A minibinder against a PTS EIIA type-4 domain

The target was a PTS EIIA type-4 domain-containing protein, from Bacillota. Its site combined a helical surface with the neighbouring loops, and the starting design was a helical minibinder of 79 residues. All structures and binding outcomes here were computed predictions, not experimental observations.

Target sequence: MSSVVLVAHGKLANEMKNSAEMIFGELSDFQTVEFLKEDGFDSLKEKLQQVLNQTDESVIILADLFGGTPFNASCGLAMEYPKKQIEVISGMSLPLVLETATVYTDREAKAVADYLQEIASDTVRTFVIEEDDEEEL

Starting binder: DDDADLTPAQKARADMIAALVREDVDQFRERPPGMDPARAARDARMLIRIAEFLLRQPGNTRRARRGYREMIRELEALQ

A model of the two together, with the target as the first chain:
């Protein structure tokens, strides 16, 4: 079992949860943290810490952007509280949130993070227009 | 040469990430008076470790690597 936190610029974390609920169903125990224009690194760390203090479980944090403030603040807390077992994944997307929803109840945060990293490249595909399948053979 | 294997888009992304981290470092250095010195020291060490982690990642430009090294030196000077 792991606790799930979504953190992103603007309203993206909350809207990502809303979008995931359209597809997966209720995710009321997914926590969201918003990095708003009035926030900085310190205030975002405080918001995240308040959410992290609500659980004794391992925590998976999905941040929107690698190297952005949500990712950096989450990594900072992971380093500050190593016994808390915090895992941070960047590149939050709707498919990664949906995959988290399928596995978080039965896995610790490290196992969730490893799974998400393993499947991440499969979540992005492009459409290819094919003229004739037999010609490709 | 570090940049020889990167596409223009990959270079732009690497430099954008370094710029985002620079914003966090600059905001930290410009904090208002009254911050707890022990907390400030921990946050500086955390930012150093984040910059060190990003410096070691593949796909950085020479500009991005120089930026991370400068940030680390600036943060170390605050200790």

From the binder's first helix, Ile17 and Leu20 rested on the target loop at Phe66 and Leu65, Asp24 hydrogen-bonded to Thr69 and Asn72, and Arg31 paired with Asp42. The second helix laid Met46, Leu47, Arg49, Ile50, Phe53 and Leu54 across a target surface that included Phe41, Phe66 and Met79. Alongside them, binder Arg39, Arg42 and Asp43 formed salt bridges with target Glu46, Glu80 and Lys45, respectively. Each trial changed the best design so far, called the template, and was compared with it.

In trial 1, the I50P change greatly decreased the binder's predicted affinity. Ile50 had sat against target Asn72 and Met79, and with proline there, no reliable binding arrangement emerged. Proline lacks the backbone NH that a helix needs, so it probably distorted the second helix as well as removing that packing.

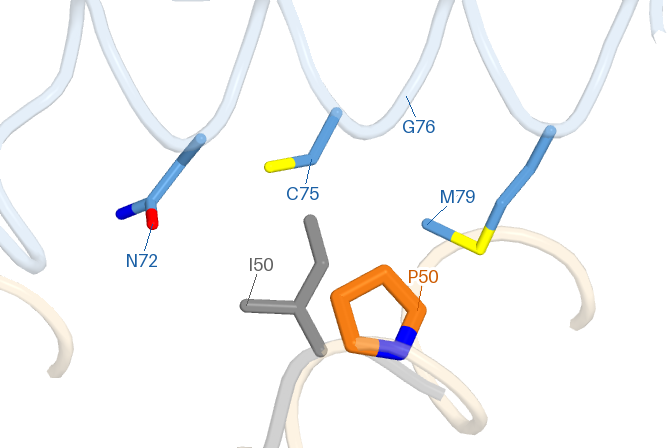
I50P laid onto the earlier design's pose near target Asn72, Gly76 and Met79, with the old side chain gray, the new one orange and target residues blue. Dashes in these pictures mark polar contacts in a single prediction; a bond that most other predictions lack is treated as absent in the text.

Trial 2, L54E, was predicted to make the binder stick far less tightly. Leu54, on the second helix, had leaned on target Phe66, and the variant could not be placed with confidence. A likely reason was the cost of holding a negative charge against an aromatic ring, partly away from water.

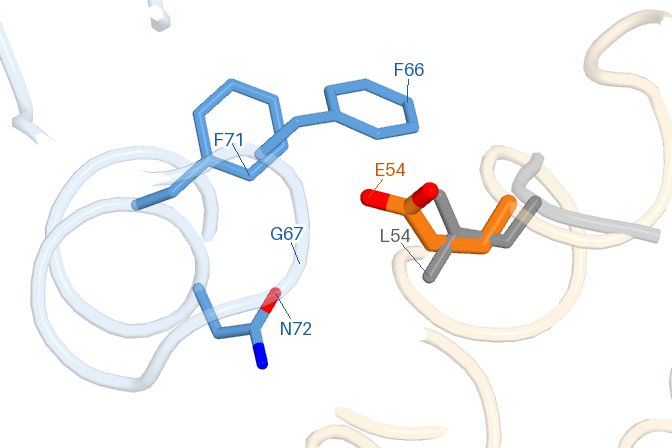
L54E laid onto the earlier design's pose near target Phe66, Gly67, Phe71 and Asn72.

For V21H with R39K, in trial 3, predicted affinity improved, and this became the template. Val21 had grazed target Gly67 and Asn72, while histidine grazed only Asn72. Lys39 gave up the arginine's salt bridge to target Glu46 and sat near the like charge of Lys45. Binder Ile50 gained contact with Gly76, but Asp24 lost its hydrogen bond to Asn72. These contacts did not explain the gain.

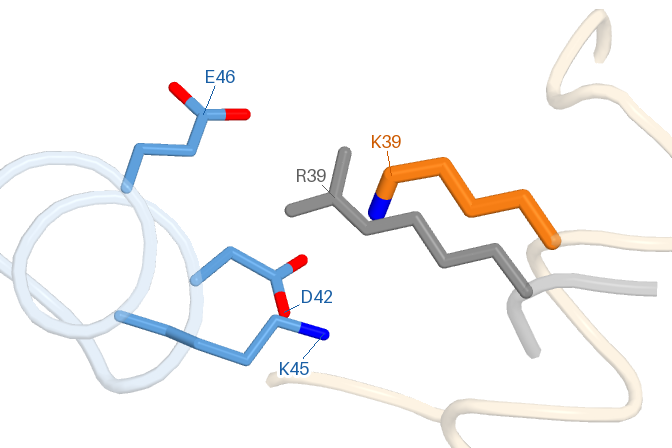
R39K beside target Asp42, Lys45 and Glu46.

The computed verdict on M46D, in trial 4, was improved binding, and the change was kept. Methionine had lain against target Phe41, Lys45, Gly76 and Glu80. Aspartate held much of that packing and formed a salt bridge with Lys45, which apparently outweighed its closeness to the negative Glu80. The first helix may have contributed too, as His21 and Asp24 gained hydrogen bonds to target Asn72 and Leu20 reached Gly68, although Arg31 left Asp42.

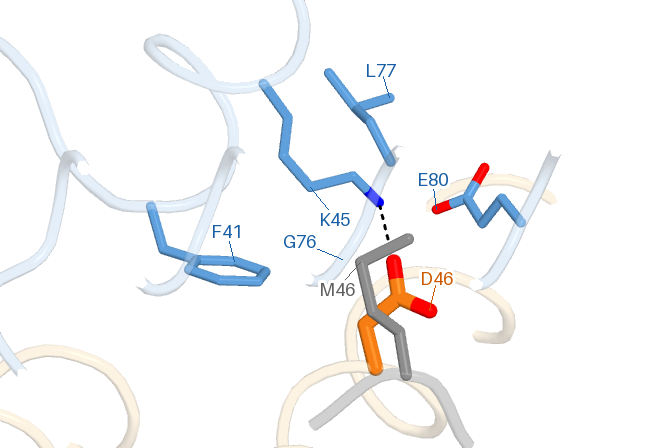
M46D among target Phe41, Lys45, Gly76 and Glu80.

Trial 5 combined H21V, R31K, A44G and L54N, and the variant was predicted to bind more strongly, so all four were carried forward. Lys31 formed a salt bridge with target Asp42, where the arginine no longer had a lasting contact, and binder Asp43 gained packing against Phe41. Restoring Val21 removed a hydrogen bond to target Asn72, position 44 stayed off the interface, and Asn54 only brushed Phe66. No single change could be credited, but leucine was evidently dispensable at 54, suggesting that charge had been the trouble with L54E.

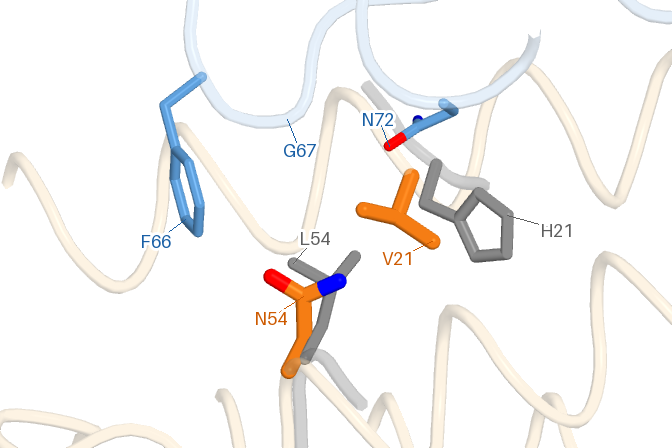
H21V and L54N near target Phe66, Gly67 and Asn72.

In trial 6, the L47F and I50M changes sharply decreased modelled affinity. Leu47 and Ile50 had shared target Phe41, with Ile50 also reaching Asn72 and Met79. The variant gave no convincing complex, perhaps because this closely fitted patch had no room for a ring and a longer side chain together.

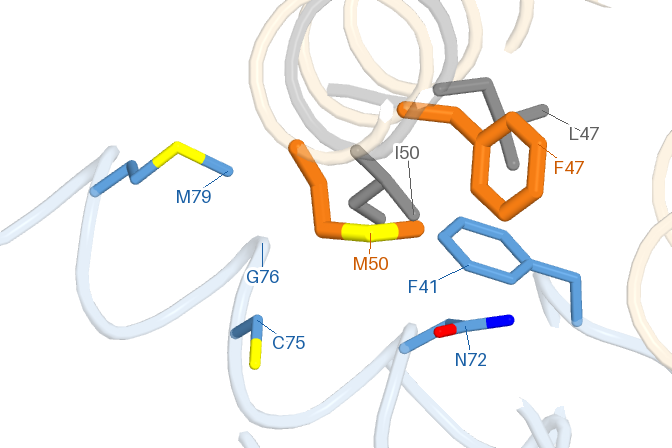
I50M and L47F with target Phe41, Asn72, Gly76 and Met79.

Trial 7, K31L with R49F, left the binder sticking much less tightly in the prediction. Leucine could not replace the salt bridge from Lys31 to target Asp42, and a rigid ring may have fitted Met79 less well than the flexible stem of Arg49. With no dependable pose, the blame could not be divided.

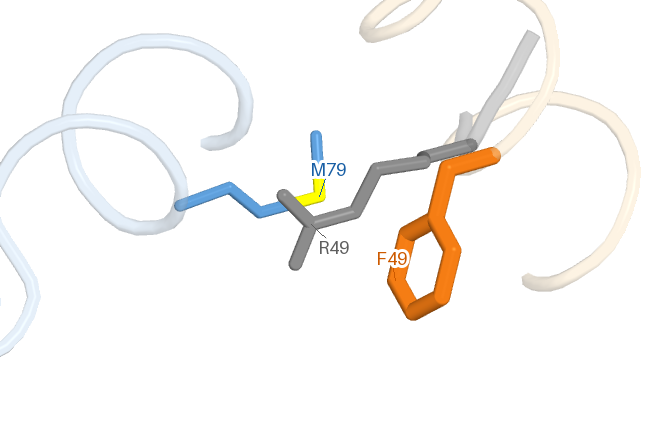
R49F beside target Met79.

For L20K, D24G, R49Q and Q57E, in trial 8, predicted affinity was severely compromised. Leu20 had covered target Leu65, Gly67 and Gly68, Arg49 had lain on Met79, and Gln57, in a binder loop, had skimmed Phe66. Glycine at 24 removed the side chain that bonded to target Thr69 and Asn72 and may have loosened the helix. Any of these could have contributed, and the binder's placement became uncertain.

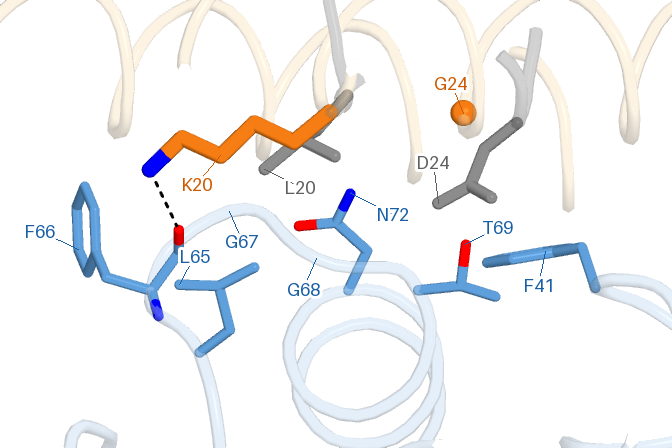
L20K and D24G with target Phe41, Leu65, Gly68, Thr69 and Asn72.

The computed verdict on L20K with L47M, in trial 9, was much worse binding. Lys20 still touched target Leu65 and Gly67 but lost Gly68, while Met47 stayed on Phe41 as leucine had. Binder Asp46 came off Phe41, and Ile50 off Met79. A charge against the uncharged target loop may have been costly, as may the looser seating of the second helix.

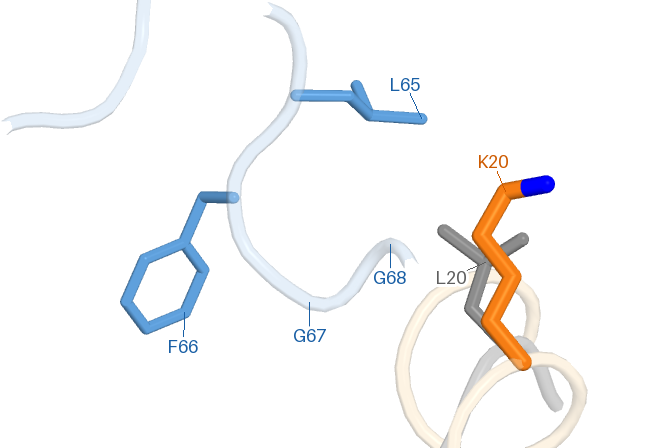
L20K against the target loop from Leu65 to Gly68.

Trial 10 paired R42M with L47Q, and the variant was predicted to bind far more weakly. Methionine could not keep the salt bridge from Arg42 to target Glu80, and glutamine put a polar amide where Leu47 had met the ring of Phe41. Either was a possible cause, with no trustworthy structure to separate them.

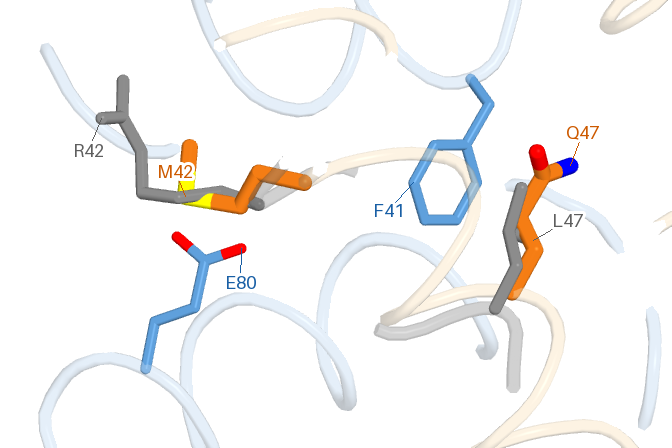
R42M and L47Q with target Phe41 and Glu80.

In trial 11, the L47N and R49S changes greatly reduced expected affinity. Short polar side chains replaced those that had covered target Phe41 and Met79, and no well-defined complex resulted. Both hydrophobic target residues had presumably lost useful cover.

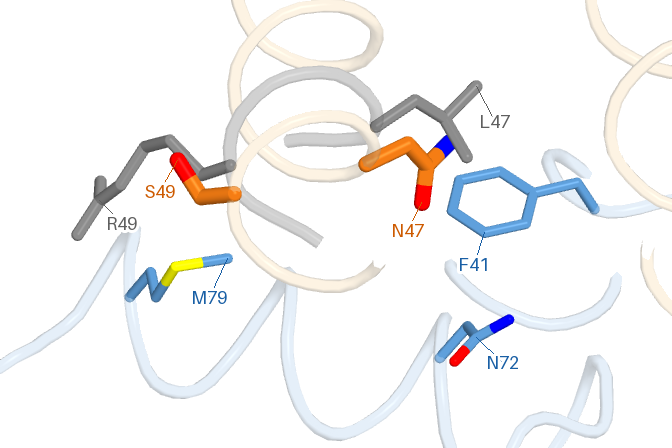
L47N and R49S with target Phe41, Asn72 and Met79.

Trial 12, L20T with K39E, was predicted to loosen the binder's hold considerably. The shorter Thr20 kept target Gly68 but lost Leu65 and Gly67. In the template, Lys39 had come to pair with target Glu46, so glutamate set like charges together in place of a salt bridge. Binder Asp24 also lost its bond to Asn72 and Ile50 its contact with Met79, and a new touch of Ile17 on Gly67 evidently did not compensate.

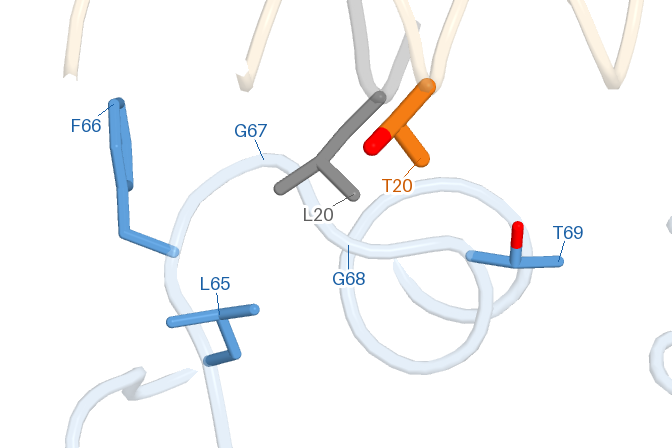
L20T beside the target stretch from Leu65 to Thr69.

For D24E, R42Y, D43V and N54R, in trial 13, modelled affinity fell steeply. The extra carbon of Glu24 may have displaced the carboxylate from target Thr69 and Asn72. Tyr42 and Val43 lacked the charges that had paired with target Glu80 and Lys45, and Arg54 brought bulk and charge to a position beside Phe66. The pose was too uncertain to show which mattered most.

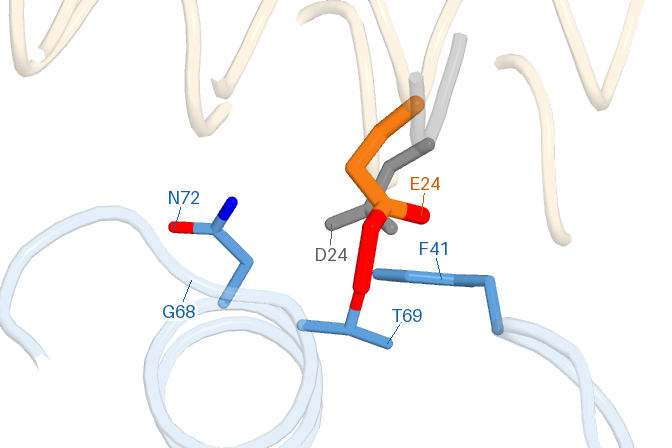
D24E among target Phe41, Gly68, Thr69 and Asn72.

The computed verdict on I17V with R62E, in trial 14, was roughly steady binding, and the template stayed as it was. Valine lay against target Phe66 as isoleucine had, so a slightly smaller branched side chain seemed sufficient. Position 62, on the binder's third helix, made no lasting target contact with either charge.

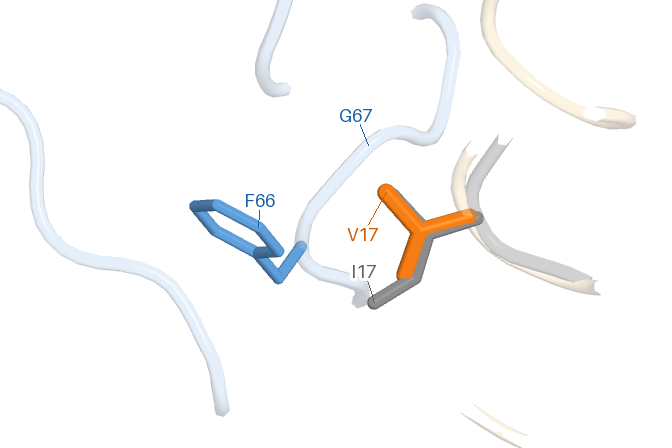
I17V beside target Phe66 and Gly67.

Trial 15 made D43T alone, and the variant was predicted to bind much more weakly. Asp43 had touched target Phe41 and paired with Lys45, despite lying near Glu80. Threonine kept Phe41 and hydrogen-bonded to target Asp42, but the salt bridge was gone, and binder Lys39 no longer packed against Glu46. A neutral hydrogen bond was apparently a poor substitute for a negative charge beside Lys45.

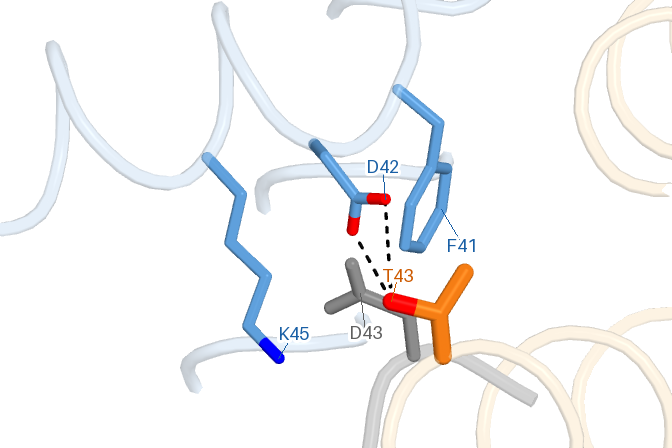
D43T with target Phe41, Asp42 and Lys45.

In trial 16, the K39Q, D46S, I50V and N60P changes markedly decreased predicted affinity. Gln39 lost the pairing with target Glu46, and Ser46 traded the salt bridge to Lys45 for hydrogen bonds to Lys45 and Glu80. Val50 still reached target Asn72 but fell short of Phe41 and Met79, while binder loop position 60 remained out of contact. The losses of charge pairing and packing plausibly added up.

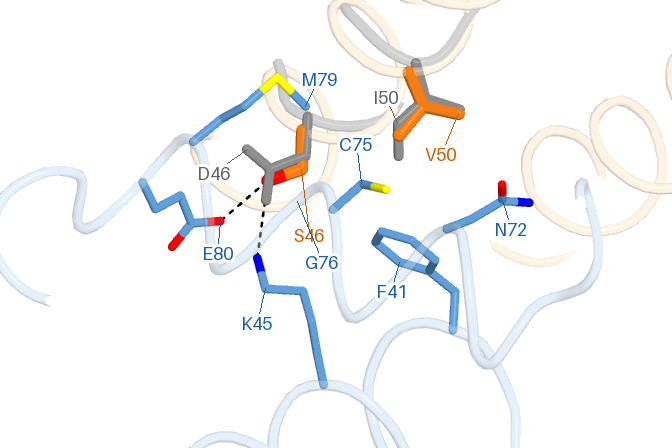
D46S and I50V with target Phe41, Lys45, Asn72, Met79 and Glu80.

Trial 17, M16R with P32E, was predicted to make the binder stick more tightly, and both changes entered the template. Neither position had a persistent target contact before or after, and binder Arg42 actually lost its salt bridge to Glu80, so the contacts offered no explanation. Replacing a proline may have steadied the end of the first helix, but that was not tested alone.

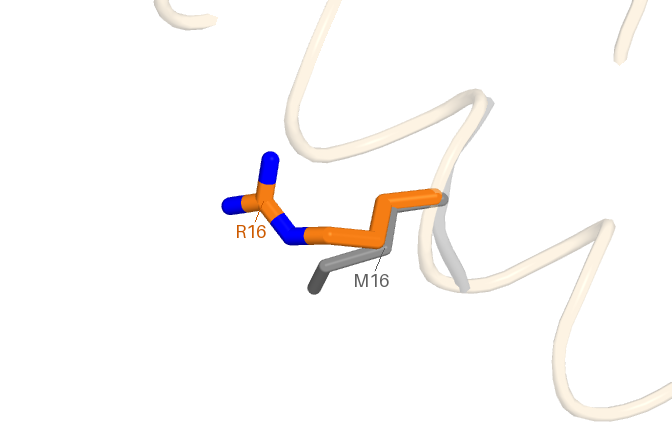
M16R on the binder, with no target residue close enough to be drawn.

For K31R, E32Y, K39R and G44I, in trial 18, computed affinity was essentially unaltered, and none was kept. The arginines preserved the lysines' salt bridges to target Asp42 and Glu46, and Arg31 added a hydrogen bond to the backbone of Glu38. Positions 32 and 44 stayed clear of the target. Binder Arg42 regained Glu80 while Asp24 slipped off Phe41, and the added polar contacts brought no net benefit.

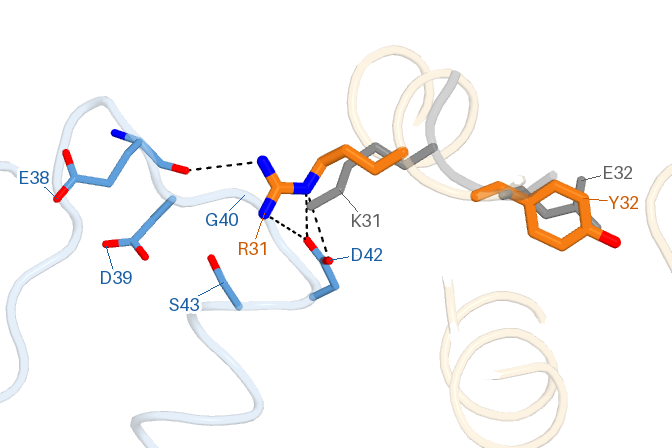
K31R and E32Y near target Glu38, Asp39, Gly40 and Asp42.

The computed verdict on L20K with D43L, in trial 19, was far worse binding. Lys20 retained only Gly68 of the target loop. Leu43 lay against target Phe41, Asp42 and Lys45 but offered the lysine no countercharge, echoing D43T. New contacts from binder Gln27 to Gly40 and from Met35 to Asp42 apparently could not make up the difference.

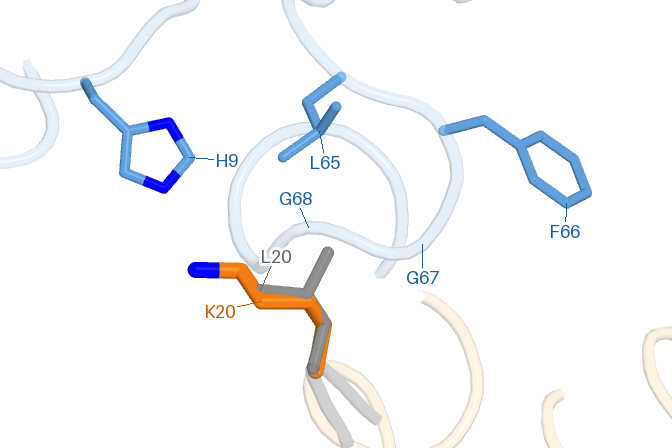
L20K with target His9 and the loop from Leu65 to Gly68.

The best design overall came from trial 17 and carried M16R, R31K, P32E, R39K, A44G, M46D and L54N. It was predicted to bind far better than the start, through a confidently modelled interface that also included a hydrogen bond from binder Gln27 to the backbone of target Phe41.

Final binder: DDDADLTPAQKARADRIAALVREDVDQFREKEPGMDPAKAARDGRDLIRIAEFNLRQPGNTRRARRGYREMIRELEALQ

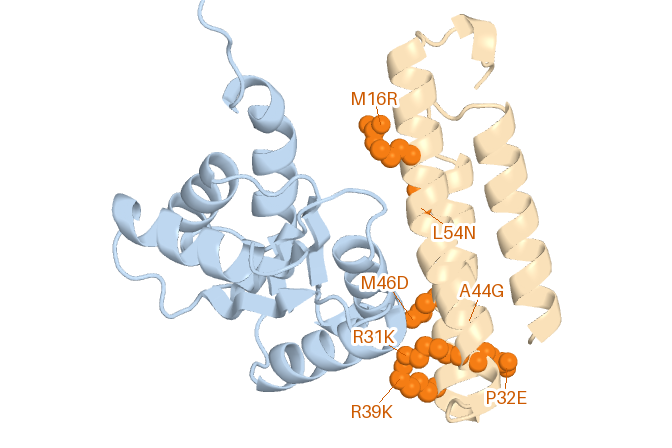
The whole final complex, with the target pale blue, the binder pale orange and the side chains that differ from the start as orange spheres.

The predictions favored a hydrophobic centre bordered by matched charges. Binder Leu47 and Ile50 covered target Phe41, Ile50 and Arg49 covered Met79, and Leu20 fitted the loop at Leu65, Gly67 and Gly68. Target Phe66 was met by Phe53 and by either isoleucine or valine at 17. The favored polar partners were aspartate at 24 for target Thr69 and Asn72, aspartates at 43 and 46 for Lys45, and lysine or arginine at 31 and 39 for Asp42 and Glu46. Single changes supported the aspartates facing Lys45, whereas most other preferences were inferred from contacts and combined changes.

The predictions argued against proline at binder position 50, glutamate at 54 and a neutral residue at 43. Less directly, they also disfavored polar or charged side chains at 20, polar or bulkier ones at 47, replacing Asp24 or Arg49, and giving up the positive charges at 31 and 39.